Mutating a minibinder against an Actinomycetes DUF3800 domain-containing protein

Target, a DUF3800 domain-containing protein from Actinomycetes: MSGELVFVDETKARDYLVVAVAIATSDIRAARSVIRQLTLPGQPRLHMKKENESRKRQILDGIVRLQPSVTVYRGDALLRTDLARRERCLRALVADCVRDQRGALLLERDETIVSRDRQWLIEASRDAGAPGFSYRHESASSEPLLAIPDALAWAWARGGDWRRRCTGLITGIVDA

Starting minibinder: MSKRERLTAKQRREDEQDIAEAARQAEESLRDQEEYVKKHGGDSDEAQNELQEFRFNAKLLLALL

Backbone model:
Amino acid sequence: MSGELVFVDETKARDYLVVAVAIATSDIRAARSVIRQLTLPGQPRLHMKKENESRKRQILDGIVRLQPSVTVYRGDALLRTDLARRERCLRALVADCVRDQRGALLLERDETIVSRDRQWLIEASRDAGAPGFSYRHESASSEPLLAIPDALAWAWARGGDWRRRCTGLITGIVDA
Amino acid sequence: MSKRERLTAKQRREDEQDIAEAARQAEESLRDQEEYVKKHGGDSDEAQNELQEFRFNAKLLLALL
């Protein structure tokens, strides 16, 4: 029973990016264990932005050892809003997931946009003719694996040595 | 109990908790889907969203077993 679950985050610190991290179902337990071990006592979640540089390196090293597959979706700077960029990125992501038989997405829940996300995901899955495609929105404190796209989105957007550390994980860069 | 046995036991407890939570989430999504079908019809965005969440929760549960 092969398959992958895809964990998704965005960053808009520089360019607008959606980062999609695919993890094989056989690796989910181990990946959760790694993230939980990296999370400090009393900390509700790992959030790369809030960590000092020593911790950021430790977290990124642990994630790199998991060897997830990563796709970066770049939003079109010519669109008027980041919300429009998000729509294009999510629709491209769904089309790619259906093509690649990656039938399950988990996205960080943001109450200000969740209704729009759901509309776009429903429409994209219908357009792709993929009735078995699935998605869920969840908080990062409830789903530890959301720390992985969070850290990778941060490292990729930061550039330089941080980006170089995760380049080997990148299987695609898509201009949405 | 050795250090390795304690770590293995901790991992097993976390796995069991994750399985129970995924199962609870799957049951909740199915219940919510049925409610939205009654309220809004099976083709509504609300019913479709809960169906998609049920499918995800089922896939996650299988990945954890």

All structures and binding effects here are computed rather than measured, and they may be mistaken.

1. Would R4Y be worth keeping for binding purposes? Prediction: No, binding declines sharply. Binder R4, in the first helix, has no stable contact with the target, yet with tyrosine there the binder cannot be placed reliably. The contacts do not explain this. The starting design remains the baseline, which changes only when a variant improves on it.

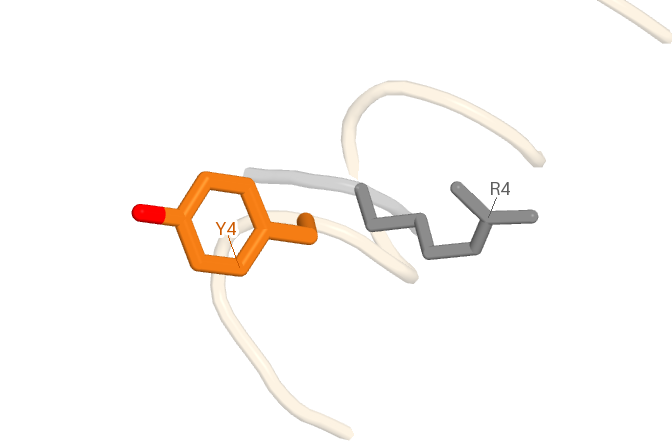
R4Y laid onto the baseline pose, with the old side chain gray and the new one orange; target residues, blue in close-ups, are too distant to appear here. The close-ups each come from a single predicted structure, whose polar contacts are dashed; only those that persist from model to model count as bonds in the text.

2. Which direction does binding move with D15W? Prediction: Steeply downward. Binder D15, in the first helix, only grazes target R29, and the tryptophan variant has no dependable binding position. A small acid probably suits this arginine-rich target helix better than a bulky, uncharged ring does.

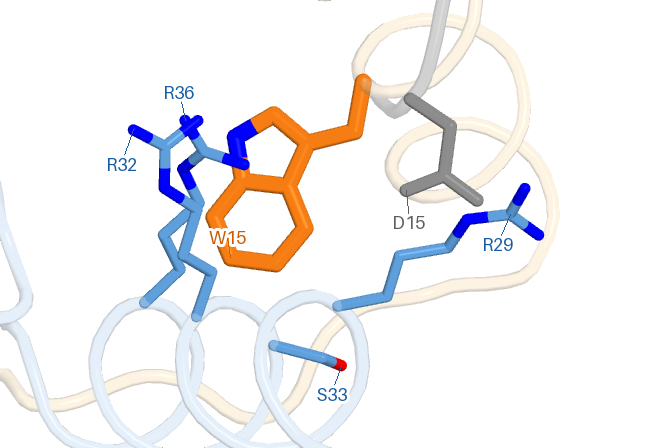
D15W laid onto the baseline pose, with target R29, R32, S33 and R36.

3. Would D18E disrupt binding to the target? Prediction: Yes, severely. From the first helix, binder D18 rests against target R32 and forms salt bridges with both R32 and R36. Glutamate keeps the charge, but no convincing complex emerges. Its extra methylene may put the carboxylate out of position between the two arginines.

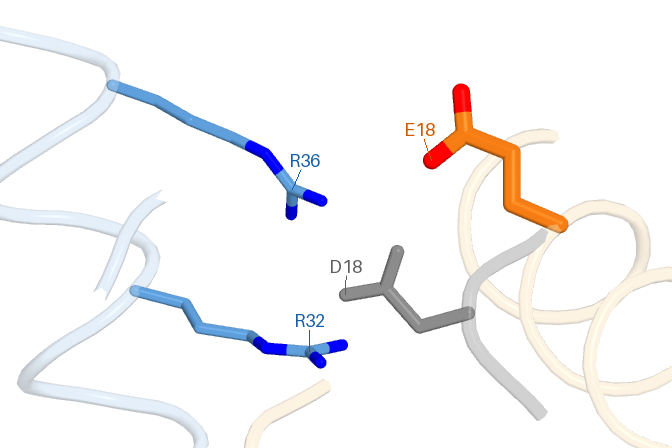
D18E laid onto the baseline pose, with target R32 and R36.

4. Does N49H give the target a stronger partner than the baseline? Prediction: Yes, a stronger partner. Binder N49, in the second helix, lies against target R118 and hydrogen-bonds to it. Histidine keeps both interactions and makes the same kinds with target Y135, plausibly because its ring offers a broader surface while remaining polar. Elsewhere, binder E14 meets target R36, and binder Q52 gains a hydrogen bond to target S125 and contact with F133, although binder E53 loses its salt bridge to target R118. N49H joins the baseline.

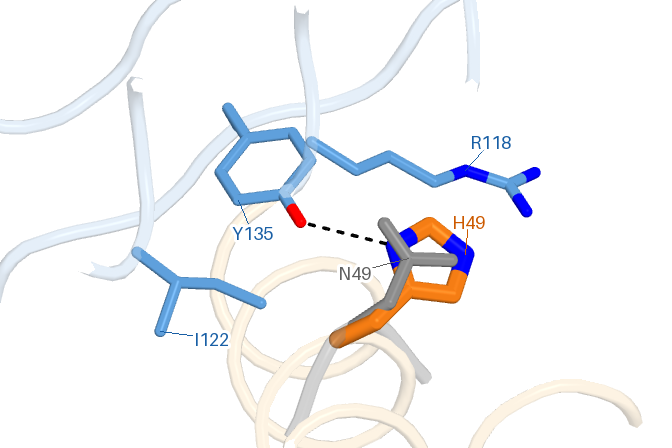
N49H with target R118, I122 and Y135.

5. If K59I were adopted, would it help binding? Prediction: No, binding declines. Binder K59, in the second helix, hydrogen-bonds to target S134 and to the backbone of G103 and G132. An isoleucine side chain cannot make these bonds and instead leans on target A104. Binder Q52 gains a hydrogen bond to the target F133 backbone, while binder L64 loses touch with target R32. The greasy contact seems a poor exchange for the lysine's amino group.

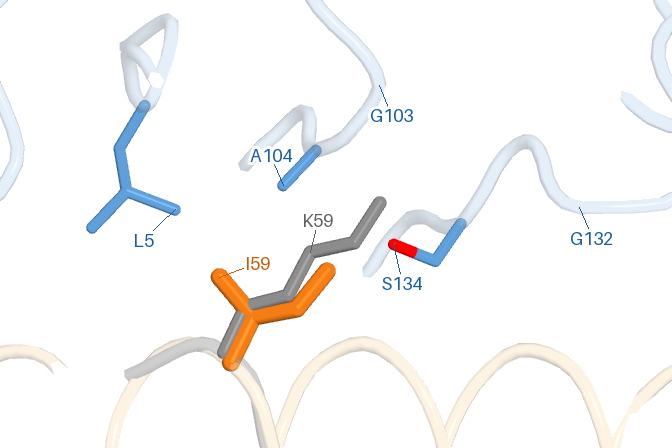
K59I with target G103, A104, G132 and S134.

6. Which way does S44E move binding? Prediction: Far downward. Binder S44 sits in the loop between the helices and just brushes target R126. Glutamate might seem a natural partner for that arginine, but the variant finds no reliable placement. So faint an original contact does not account for the loss.

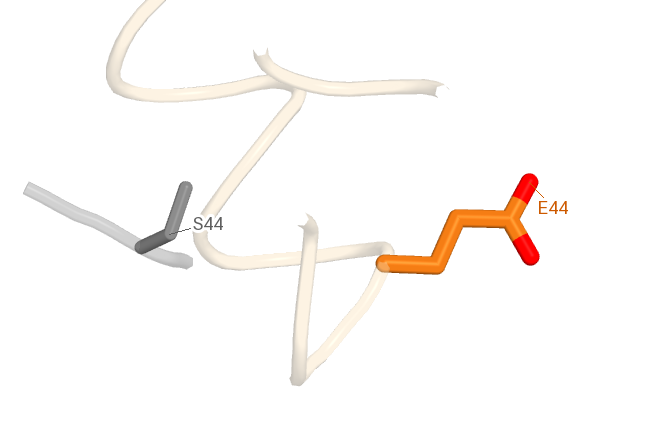
S44E laid onto the baseline pose, with no target residue near enough to draw.

7. Would F56V disrupt binding? Prediction: Yes, badly. Binder F56, in the second helix, nestles against two target strands, touching A104, L105 and L106 on one and Y135 and R136 on the other. Valine picks up target S134 but no longer reaches A104 or L105, suggesting that it is too small for the patch. Despite some new contacts elsewhere, binder D43 and D45 lose their hydrogen bond and salt bridge to target R126, and binder H49 loses its hydrogen bond to target Y135.

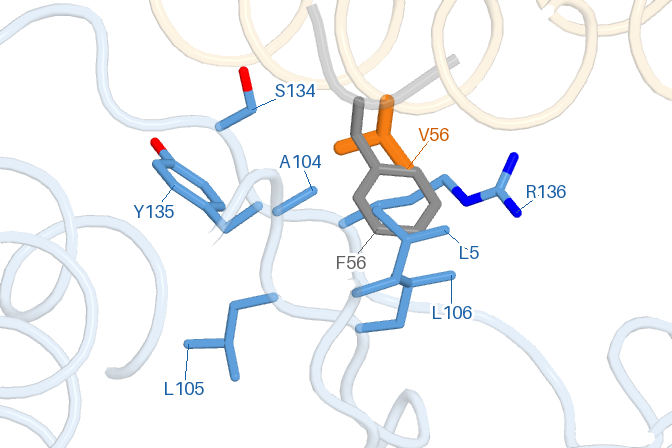
F56V with target A104, L105, L106, S134, Y135 and R136.

8. Is the binder a stronger partner with N57D? Prediction: No, a roughly equivalent one. Binder N57, in the second helix, hydrogen-bonds to target R136, whereas aspartate lies against it and forms a salt bridge. Binder E53 also gains a salt bridge to that arginine, while binder Q25 loses its hydrogen bond to it. These exchanges may cancel out, and the baseline keeps N57.

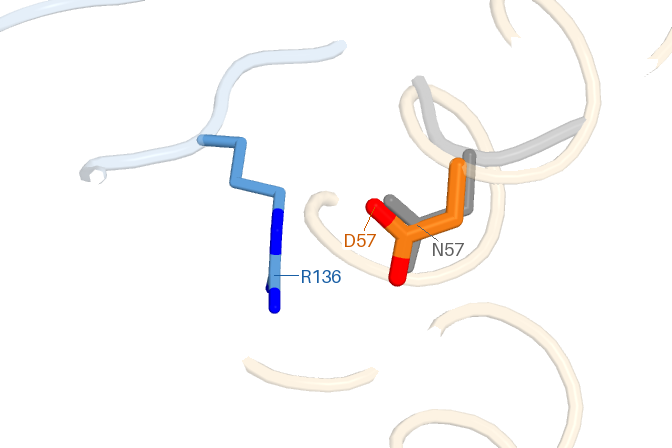
N57D with target R136.

9. Would F56Y be worth adopting? Prediction: No, binding falls greatly. Tyrosine adds only a hydroxyl to the binder's ring, yet the snug fit against the target strands gives way to an uncertain placement. The patch around target A104, L105 and L106 may offer neither room nor a hydrogen-bond partner for a polar tip.

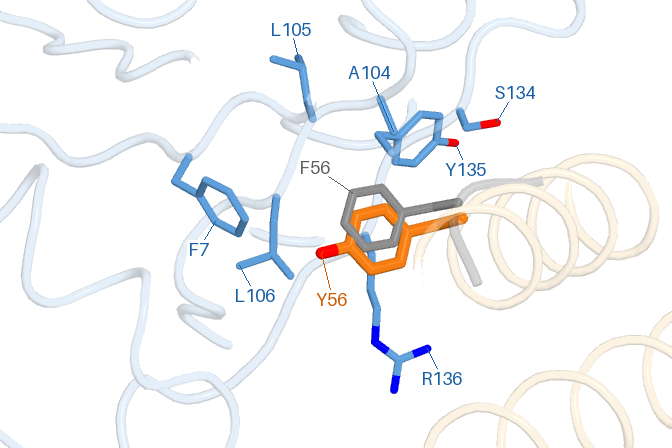
F56Y with target F7, A104, L105, L106, S134, Y135 and R136.

10. Where does binding go with L65H? Prediction: Sharply down. L65, the binder's last residue, hydrogen-bonds through its backbone to target R29. Histidine bonds to the backbone of target S142 instead, and the binder shifts. Binder Q52 parts from target S125 and F133, and binder L64 from target R32, so the new bond may come at the price of a poorer overall fit.

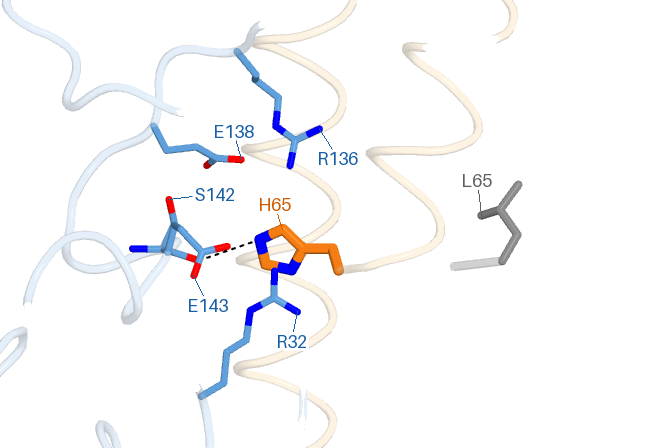
L65H with the old binder laid onto the new pose, showing target R32, R136, E138, S142 and E143.

11. Does A63N disturb binding? Prediction: Yes, greatly. Binder A63, near the end of the second helix, tucks against target T25 and I28. With asparagine there, the complex is no longer well defined. A larger, polar amide probably fits poorly where a methyl group sits close to the target helix.

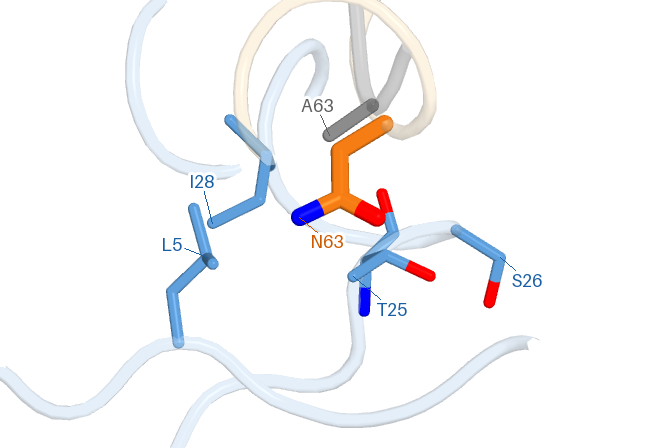
A63N laid onto the baseline pose, with target L5, T25, S26 and I28.

12. Does A63F offer the target a stronger partner? Prediction: No, a weaker one. The binder adopts a different pose, in which F63 has no lasting target contact to replace alanine's fit against target T25 and I28. Since both a polar and a nonpolar replacement fare worse, limited space is a likely explanation.

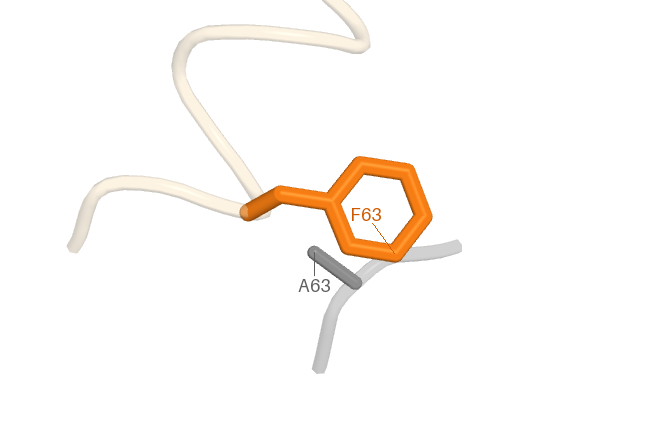
A63F with the old binder laid onto the new pose and no target residue near enough to draw.

13. If F56W were adopted, would it be worth keeping? Prediction: No, binding declines, though less than with valine or tyrosine. Tryptophan retains all of phenylalanine's partners, adds target S134 and hydrogen-bonds to the target L105 backbone. Binder E53 also gains a salt bridge to target R136. However, binder D43 loses its backbone hydrogen bond to target R126, and binder H49 and Q52 lose their packing against target Y135 and F133, respectively. The larger ring appears to cover the patch at its neighbors' expense.

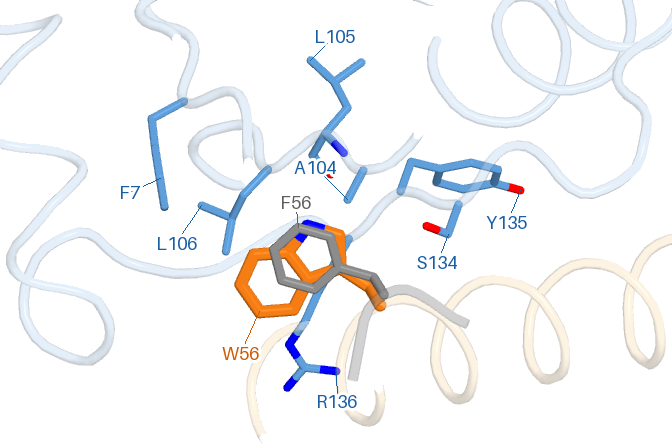
F56W with target F7, A104, L105, L106, S134, Y135 and R136.

14. In which direction does F56I take binding? Prediction: A long way down. Isoleucine touches target S134, Y135 and R136 but misses A104, L105 and L106. New contacts appear elsewhere, but binder D43 loses its bond to target R126, and binder Q52 separates from target S125 and F133. As with valine, a branched hydrophobic side chain seems unable to span both strands the way a flat ring does.

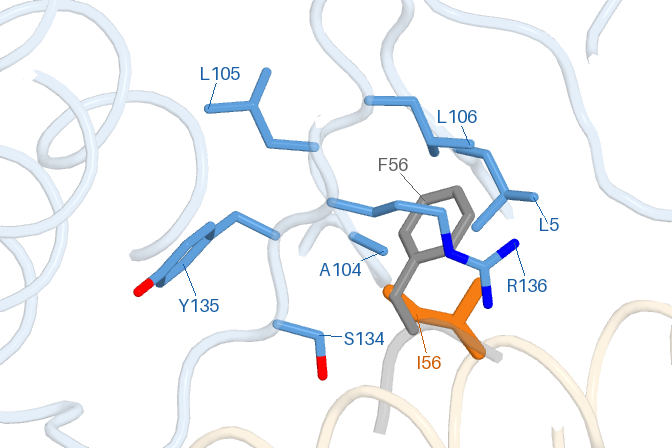
F56I with target A104, L105, L106, S134, Y135 and R136.

15. Would L64P interfere with binding? Prediction: Yes, severely. Binder L64 ends the second helix and rests on target R32, while the proline variant settles into no trustworthy position. Proline lacks both leucine's reach and a backbone amide hydrogen, so it may remove that contact and distort the helix beside binder A63.

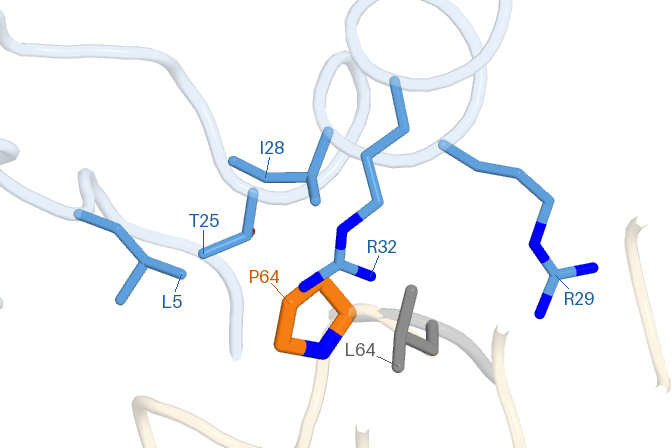
L64P with target L5, T25, I28, R29 and R32.

16. Does Q52M make a stronger partner than the baseline? Prediction: Yes, a stronger one. Binder Q52, in the second helix, hydrogen-bonds to target S125, lies against F133 and Y135, and shares a backbone-to-backbone hydrogen bond with Y135. Methionine gives up the S125 bond, keeps the rest and reaches target I122. Binder R55 also gains a hydrogen bond to the target F133 backbone. A flexible, nonpolar chain probably suits these largely hydrophobic neighbors better than an amide does. Q52M joins the baseline.

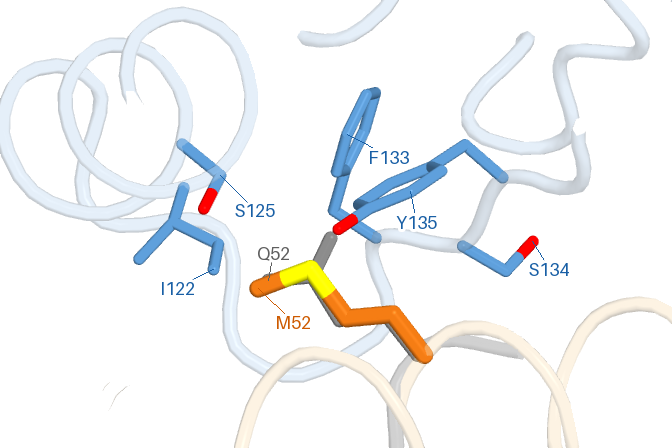
Q52M with target I122, S125, F133, S134 and Y135.

The best design overall is N49H+Q52M, which has a confidently modeled interface and is predicted to bind far better than the starting design.

Final sequence: MSKRERLTAKQRREDEQDIAEAARQAEESLRDQEEYVKKHGGDSDEAQHELMEFRFNAKLLLALL

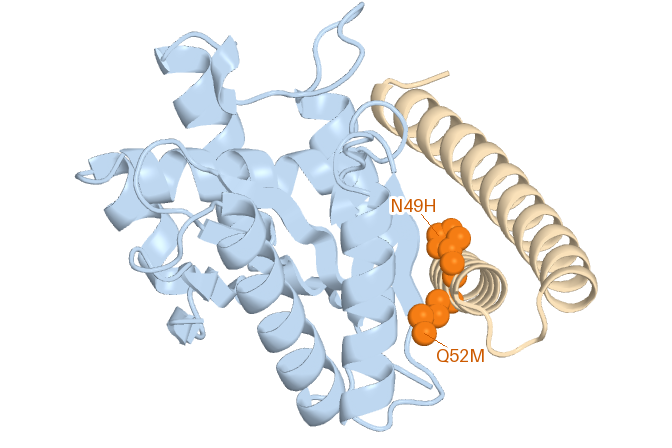
The whole final complex, with the target pale blue, the binder pale orange and the N49H+Q52M side chains as orange spheres.

What does this target want from a binder? The predictions favor a second helix that presents phenylalanine at 56 across the target strands bearing L106 and Y135. Beside it, they favor a flexible, nonpolar methionine at 52 against target I122, F133 and Y135, and a polar histidine ring at 49 against target R118 and Y135. Further along, binder 59 does better as a hydrogen-bonding lysine and 63 as a small alanine, while 57 accepts asparagine or aspartate opposite target R136.

Around this core, the modeled interface pairs binder acids with target arginines: D15 with R29, D18 with R32 and R36, and D45 with R126. The predictions argue against lengthening the acid at binder 18, adding bulk at 15 or 63, making 59 hydrophobic, or replacing F56 with a branched, hydroxylated or larger side chain. They also favor leaving binder R4, S44, L64 and L65 alone, since the mutations tried there carry large predicted costs even though these residues lie outside the core.